Q: A phenylalanine on one of the target's helices sits amid the site, with other aromatic rings and several aspartates around it. The target is a Komagataella subunit of TRAPP, a complex involved in vesicle traffic at the Golgi, and the design is a 65-residue minibinder.

Target sequence: MSLYLALIGTRDNPLYEMEIKMDPIRDFCPFIVHSALDIIEDLQWKTNQLYFKNIDNYDNYSISGYVTPGNIKFMILYQNLRSDEAIRQFFGELNDLYVKTLLSPFYTINEAIRSKAFDQKVRMLSRKYFNL

Starting binder: SPVKSPEVQELDAIVAELMDKAKRSYLAARKAKRKKENTEALTAETPEYIEQIYETKQIIEAIEQ

Folding the sequences together gives this model.
């Protein structure tokens, strides 16, 4: 099982990224995810749903997305994750974590998330939902 | 800025060229898919470039460790 996660700001700017076992494609993951942004942007205006399952693929990898009410995009590129329900729940908790980050007086909205605590919590969520 | 050896500089240039090829072949495959054209050959090129990049970066890592 492998995962690349990116949080993407309102100007398609990277806010956060994390990868687990993505070799050999690790260095190409950002390009794959950014290429899929046009797909999620088309879809988000057609519905009120926040979670977008399997919107694109690369080789044996799938791409799913989640768009926050503030138009921040959570993008995951993955292989061999067991459950779409697990991905949905992961995005829900990730959004809760992201919202808590917005409440910090030291964070400026739409800028890179540099907090080690945030990174540690995101990695804990990956372990919780995907056993990674 | 750290000075890289001539060997590492050459390998870095090879990686940059392969990444360019990977990006171009990937975008071409996506464009062909949107037109509902045959993408088999284009789709096969990108993974080959990515594998070569990975192998080249392992060599760089071994040199610089």
């Amino acid at each position: 099982m492998s995962l690349y996660l990116a949080l993407i700001g309102t100007r398609d700017n990277p806010l956060y990224e994390m990868e687990i076992k993505m070799d050999p494609i690790r260095d190409f993951c950002p390009f794959i995810v950014h290429s899929a942004l046009d797909i999620i942007e088309d879809l988000q205006w057609k519905t009120n749903q926040l979670y977008f399952k399997n919107i694109d693929n690369y080789d044996n990898y799938s791409i799913s997305g989640y768009v926050t009410p503030g138009n921040i995009k959570f993008m995951i590129l993955y292989q061999n994750l067991r459950s779409d329900e697990a991905i949905r729940q992961f995005f829900g908790e990730l959004n809760d974590l992201y919202v808590k980050t917005l409440l910090s007086p030291f964070y400026t909205i739409n800028e890179a998330i540099r907090s080690k605590a945030f990174d540690q919590k995101v990695r804990m969520l990956s372990r919780k939902y995907f056993n990674l | 800025s750290p000075v890289k050896s001539p060997e590492v500089q050459e390998l870095d240039a090879i990686v940059a060229e392969l990444m360019d090829k990977a990006k171009r072949s990937y975008l071409a495959a996506r464009k062909a898919k949107r037109k509902k054209e045959n993408t088999e050959a284009l789709t096969a090129e990108t993974p080959e470039y990515i594998e070569q990049i990975y192998e080249t970066k392992q060599i760089i890592e071994a040199i610089e460790q």

How do the two meet?

A: That phenylalanine is the target's F28. The binder's first helix lays M19, A22 and Y26 against it, puts K23 and L27 on target F31, and extends R30 toward target S35, D38 and D56. The second helix adds T46, I50, Y54 and K57, covering the target's D23–I25 loop, D27, F28 and Y58. All structures and effects on binding here come from computational prediction, not from laboratory measurement.

Q: With the starting design as the parent, what does K23V+K57E do?

A: It is a far poorer predicted binder, with no reliable docked position. In the parent, K23 rests on target F31 and K57 forms a salt bridge with target D27. Glutamate at 57 would face a like charge, a plausible penalty, though this variant cannot separate the two substitutions. The parent stays.

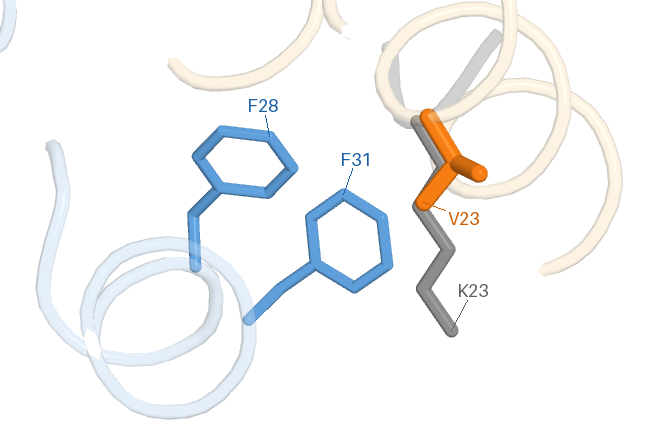
K23V near target F28 and F31, with the variant laid onto the parent's pose, the old side chain in gray, the new one in orange and target residues in blue. Dashes in these pictures mark polar contacts in a single prediction; some don't hold up in repeat predictions, and the text doesn't count them.

Q: And K23D+L27E?

A: Computed binding goes down sharply, and again the binder cannot be placed with confidence. Both original side chains lie against target F31. Carboxylates are poor partners for an aromatic face, and the site is already acidic, which may be why the pair fails. Neither is kept.

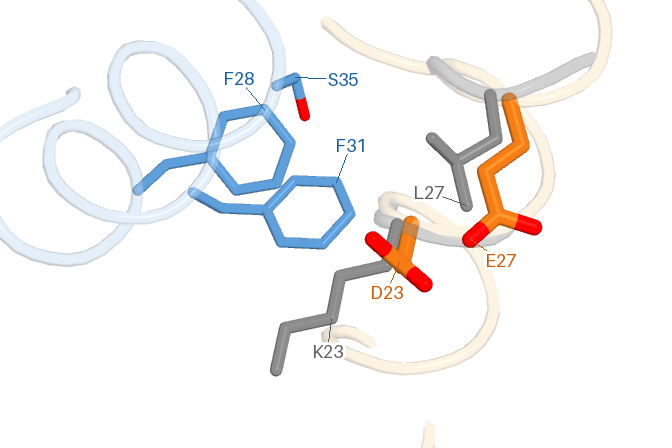
K23D+L27E laid onto the parent's pose, beside target F28, F31 and S35.

Q: What about R30M?

A: Predicted binding is essentially unchanged, so the parent stands. Methionine still touches target S35 but gives up the arginine's hydrogen bond to that residue's backbone and its salt bridges to D38 and D56. Binder R34 also loses D38, while binder K33 picks up D56. These charge pairs seem dispensable, perhaps because water competes for them and a neighbor can stand in.

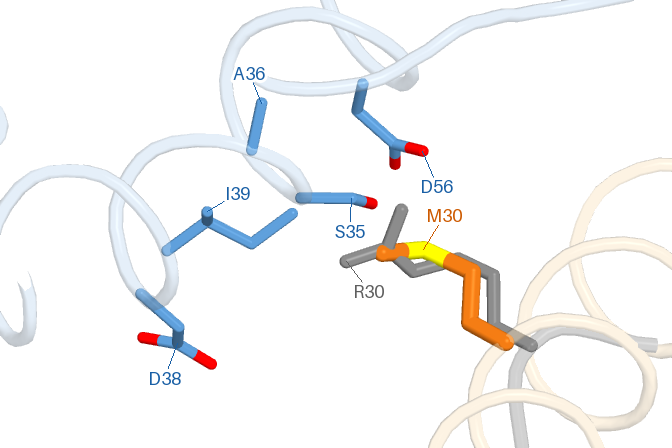
R30M with target S35, A36, D38, I39 and D56.

Q: How does K23V fare alone?

A: It is expected to be a weaker binder and is dropped. Valine still meets target F31, and binder E51 settles against target P24, so the contacts offer no clear cause. Lysine's long chain may cover the ring better, its charge may suit the acidic site, and β-branched valine is less comfortable in a helix. The loss is smaller than with K23V+K57E, which suggests K57E does harm of its own.

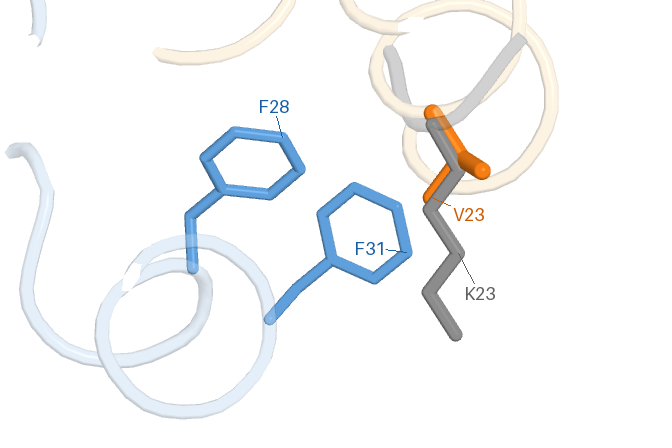
K23V next to target F28 and F31.

Q: What happens with L27N+E51M?

A: Computed binding goes up, and this variant becomes the parent. Asparagine keeps the leucine's contact with target F31. On the second helix, E51 only grazes target P24, whereas methionine lies against it. Binder I50 also reaches target Y58, and R30 loses its bridge to D38. A nonpolar chain on a proline ring, with one less negative charge, is an appealing explanation, but the credit belongs to the pair.

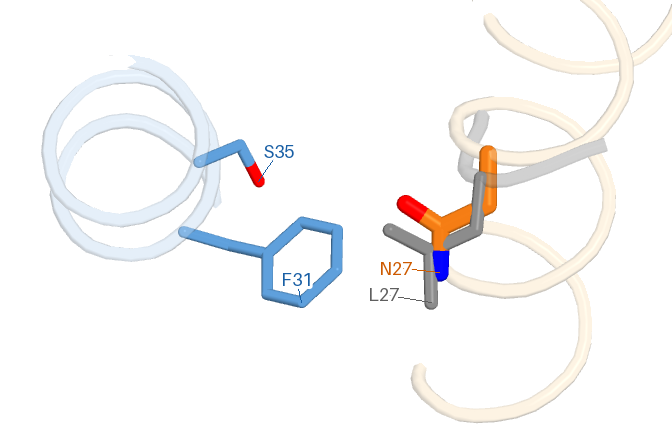
L27N alongside target F31 and S35.

Q: What does A29Y do to this parent?

A: It makes no real difference to predicted binding and is not retained. Neither alanine nor tyrosine at this first-helix position holds a consistent contact with the target, so the added ring has no partner here.

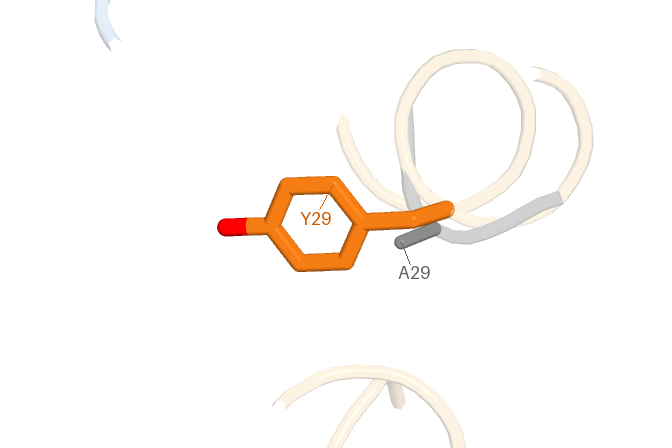
A29Y, with no target residue near enough to draw.

Q: And N38S in the binder?

A: Computed binding stays level, and the parent is unchanged. This position is in the loop between the binder's helices, where both side chains stay clear of the target. Binder R30 regains its bridge to target D38 without evident benefit.

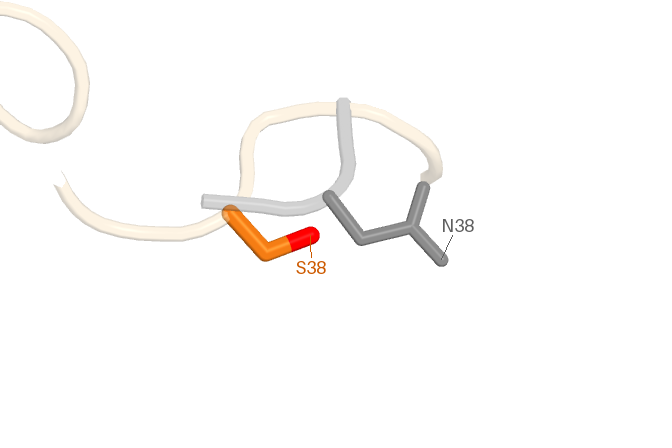
N38S, with no target residue within drawing range.

Q: What comes of Y54V+K57H?

A: The result is a much poorer predicted binder, which is set aside. Y54 spans target D23 and P24, while valine reaches only P24. Histidine, shorter than lysine and mostly neutral, loses the salt bridge and hardly meets target D27. Binder I50 also leaves target Y58. The second helix appears to lose its hold, though each substitution's share is unknown.

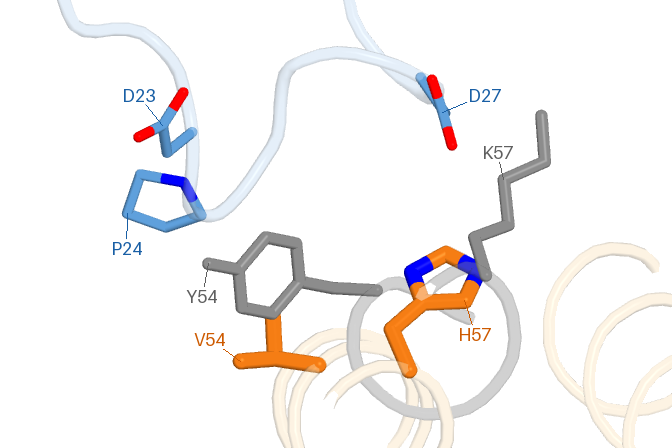
Y54V+K57H facing target D23, P24 and D27.

Q: How about T46I?

A: This variant is expected to be a stronger binder and takes over as the parent. Threonine touches target F28 and Y58, and isoleucine only Y58, but trading a hydroxyl for more hydrocarbon probably suits that ring. Along the first helix, R30 bridges to target D38 and K33 to target D56, while N27 slips off target F31. The binder may be seated a little differently.

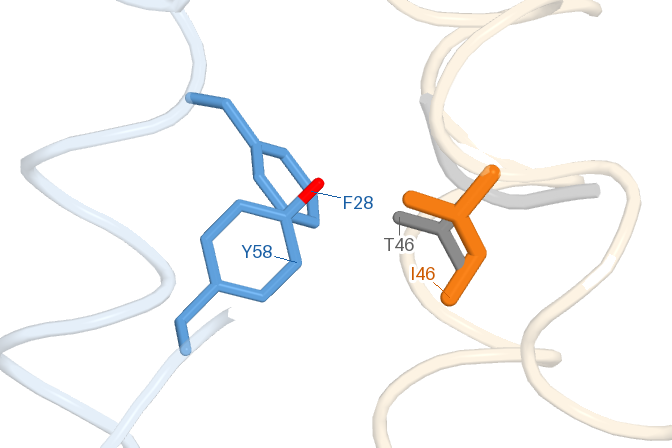
T46I with target F28 and Y58.

Q: What does A29Y do with I46 in place?

A: Computed binding goes up, and A29Y joins the parent. Alanine has no lasting contact, but the tyrosine now lies against target Y58. Binder K33 gains a hydrogen bond to the backbone of target N57, N27 returns to target F31, and I50 lets go of Y58. The two parents given A29Y differ only by T46I, so isoleucine may position Y58 or the binder so that the rings can meet. A substitution's value can depend on its neighbors.

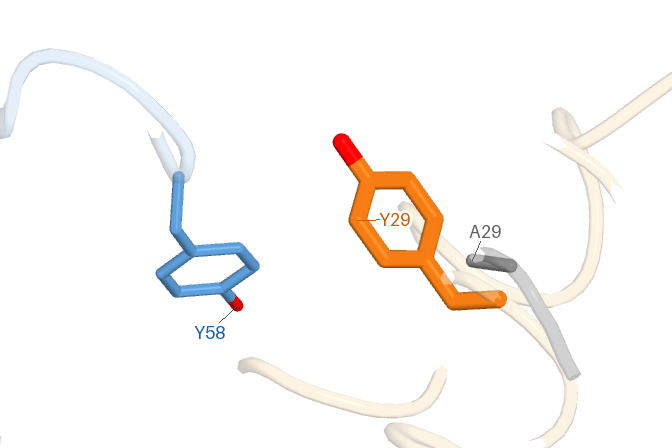
A29Y and target Y58.

Q: What is the effect of A22E?

A: Predicted binding falls steeply, leaving no trustworthy pose, and the parent stays. A22 sits directly against target F28. Glutamate would probably bury a charge beside that ring, shedding water with no partner to compensate.

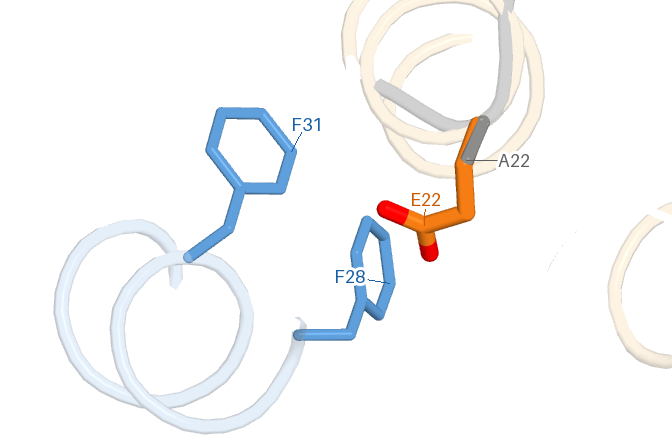
A22E laid onto the parent's pose, near target F28 and F31.

Q: And Y26F+M51L?

A: It is a poorer predicted binder and is not carried forward. Phenylalanine keeps the tyrosine's contacts with target F28, F31, I32, S35 and Y58, while leucine no longer holds target P24 as methionine does. The lost reach is the visible change, but the missing hydroxyl could matter too.

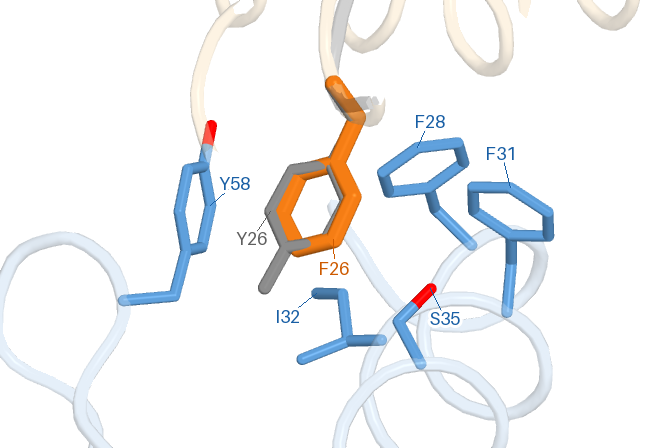
Y26F among target F28, F31, I32, S35 and Y58.

Q: What does A22L give?

A: Computed binding is about the same, so alanine remains. Leucine takes up the contact with target F28, but binder M19 and I50 lose theirs, I50 gains target P24, and R30 parts from target D38. The larger side chain seems to displace its neighbors with no net gain. Set beside A22E, this suggests that charge is more of a problem here than bulk.

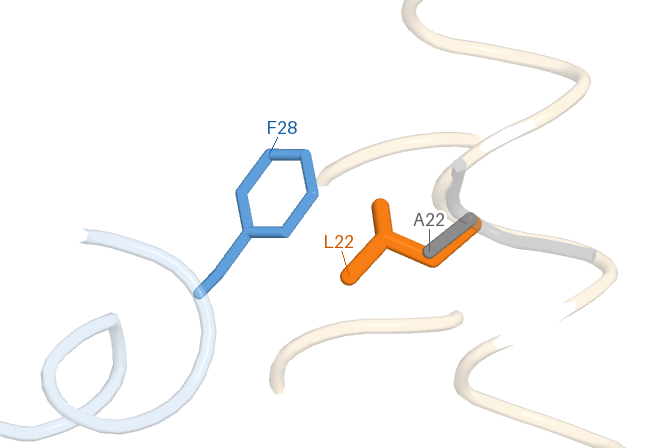
A22L against target F28.

Q: What about K33L?

A: The variant is expected to bind about as well as the parent, which stays. Lysine's salt bridge to target D56 and hydrogen bond to the N57 backbone both disappear, and leucine makes no stable contact in their place. That hydrogen bond is therefore unlikely to explain the gain from A29Y.

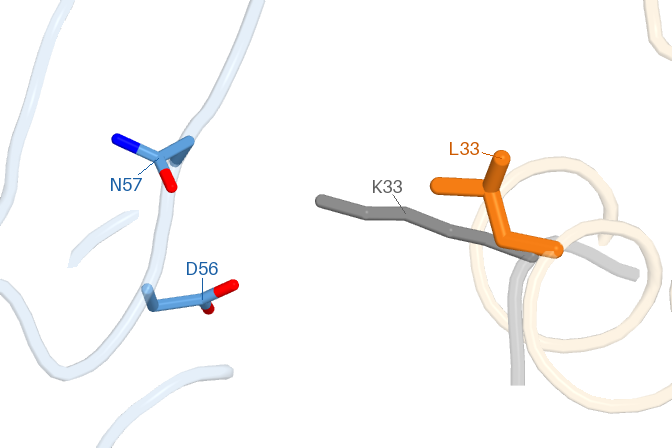
K33L near target D56 and N57.

Q: And Y54F?

A: Predicted binding holds steady, and the tyrosine is kept. Phenylalanine covers target D23 and P24 just as tyrosine does, so the ring appears to do the work, with little need for the hydroxyl.

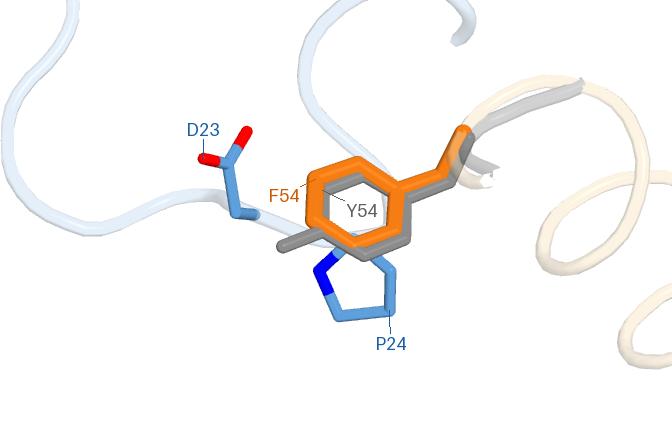
Y54F over target D23 and P24.

Q: How does Y26F do by itself?

A: Computed binding goes down, so Y26 stays. The ring still meets target F28, F31, I32 and Y58, but the contact with S35 goes, as does binder K33's bridge to target D56. Those losses are an incomplete explanation, since both contacts survive in Y26F+M51L. The common factor is the missing hydroxyl, which seems to help although no hydrogen bond is evident. It also means M51L need not be responsible for that pair's decline.

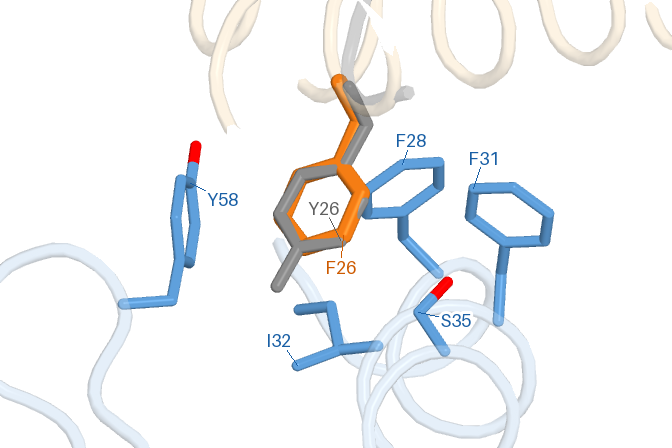
Y26F with target F28, F31, I32, S35 and Y58 around it.

Q: What follows from M19D+A22V?

A: The variant is expected to be a weaker binder and is discarded. M19 lies across target D27 and F28, whereas aspartate holds neither, and binder K57 also stops packing against D27. Valine keeps the contact with F28. Since leucine is tolerated at 22, a short acid near D27 is the likelier cause, though neither substitution is isolated.

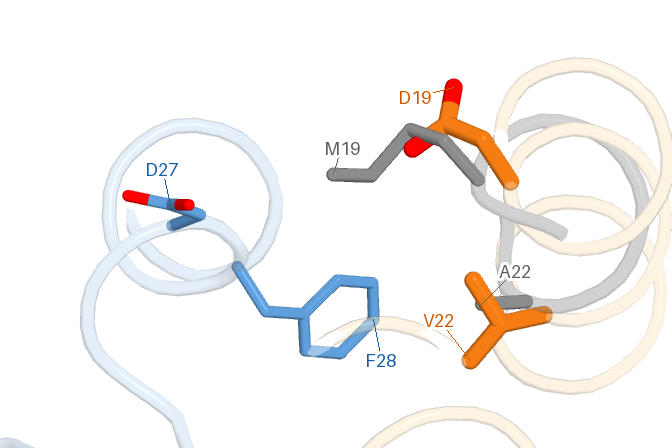
M19D+A22V beside target D27 and F28.

Q: And Y26T?

A: Computed binding goes down a long way, no dependable pose emerges, and the parent stays. Threonine has a hydroxyl but is probably much too short to fill the space the tyrosine occupies among target F28, F31, I32, S35 and Y58. Losing the ring costs more than losing the hydroxyl alone.

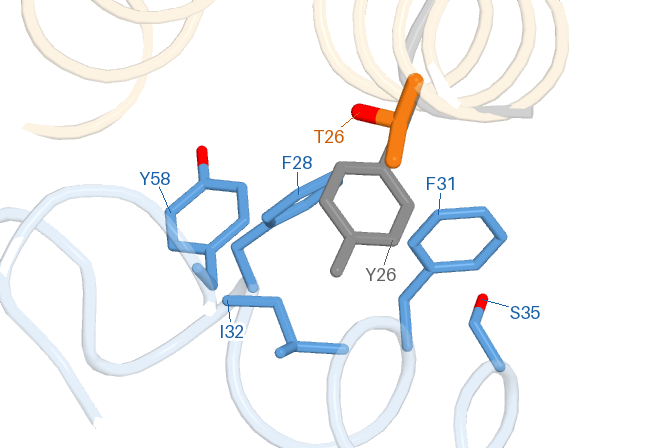
Y26T laid onto the parent's pose, amid target F28, F31, I32, S35 and Y58.

Q: Which design is best overall?

A: The one carrying L27N+A29Y+T46I+E51M. It is a far better predicted binder than the starting design, and its interface is modelled with confidence.

Final binder: SPVKSPEVQELDAIVAELMDKAKRSYNAYRKAKRKKENTEALTAEIPEYIMQIYETKQIIEAIEQ

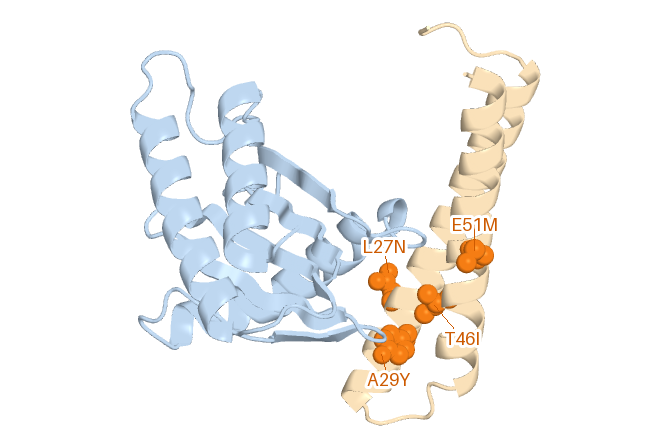
The final complex, with the target in pale blue, the binder in pale orange and the side chains that differ from the start as orange spheres.

Q: What does this target want from a binder?

A: The predictions favor a nonpolar core over the target's aromatic residues. At its center is binder Y26, with both ring and hydroxyl. Around target F28 they favor M19, I50 and a nonpolar residue at 22, where alanine is enough. Target Y58 is best served by I46 together with Y29, and target F31 by lysine rather than valine at 23. N27 and M51 are favored as a pair, meeting target F31 and P24. The second helix also does well with an aromatic ring at 54 over target D23 and P24, and with K57 opposite target D27.

The salt bridges from R30 and K33 can each be given up at little predicted cost. What the predictions disfavor is an acid at 22, the combinations that bring acids to 19, 23, 27 or 57, a small residue at 26, and shortening 54 and 57 together.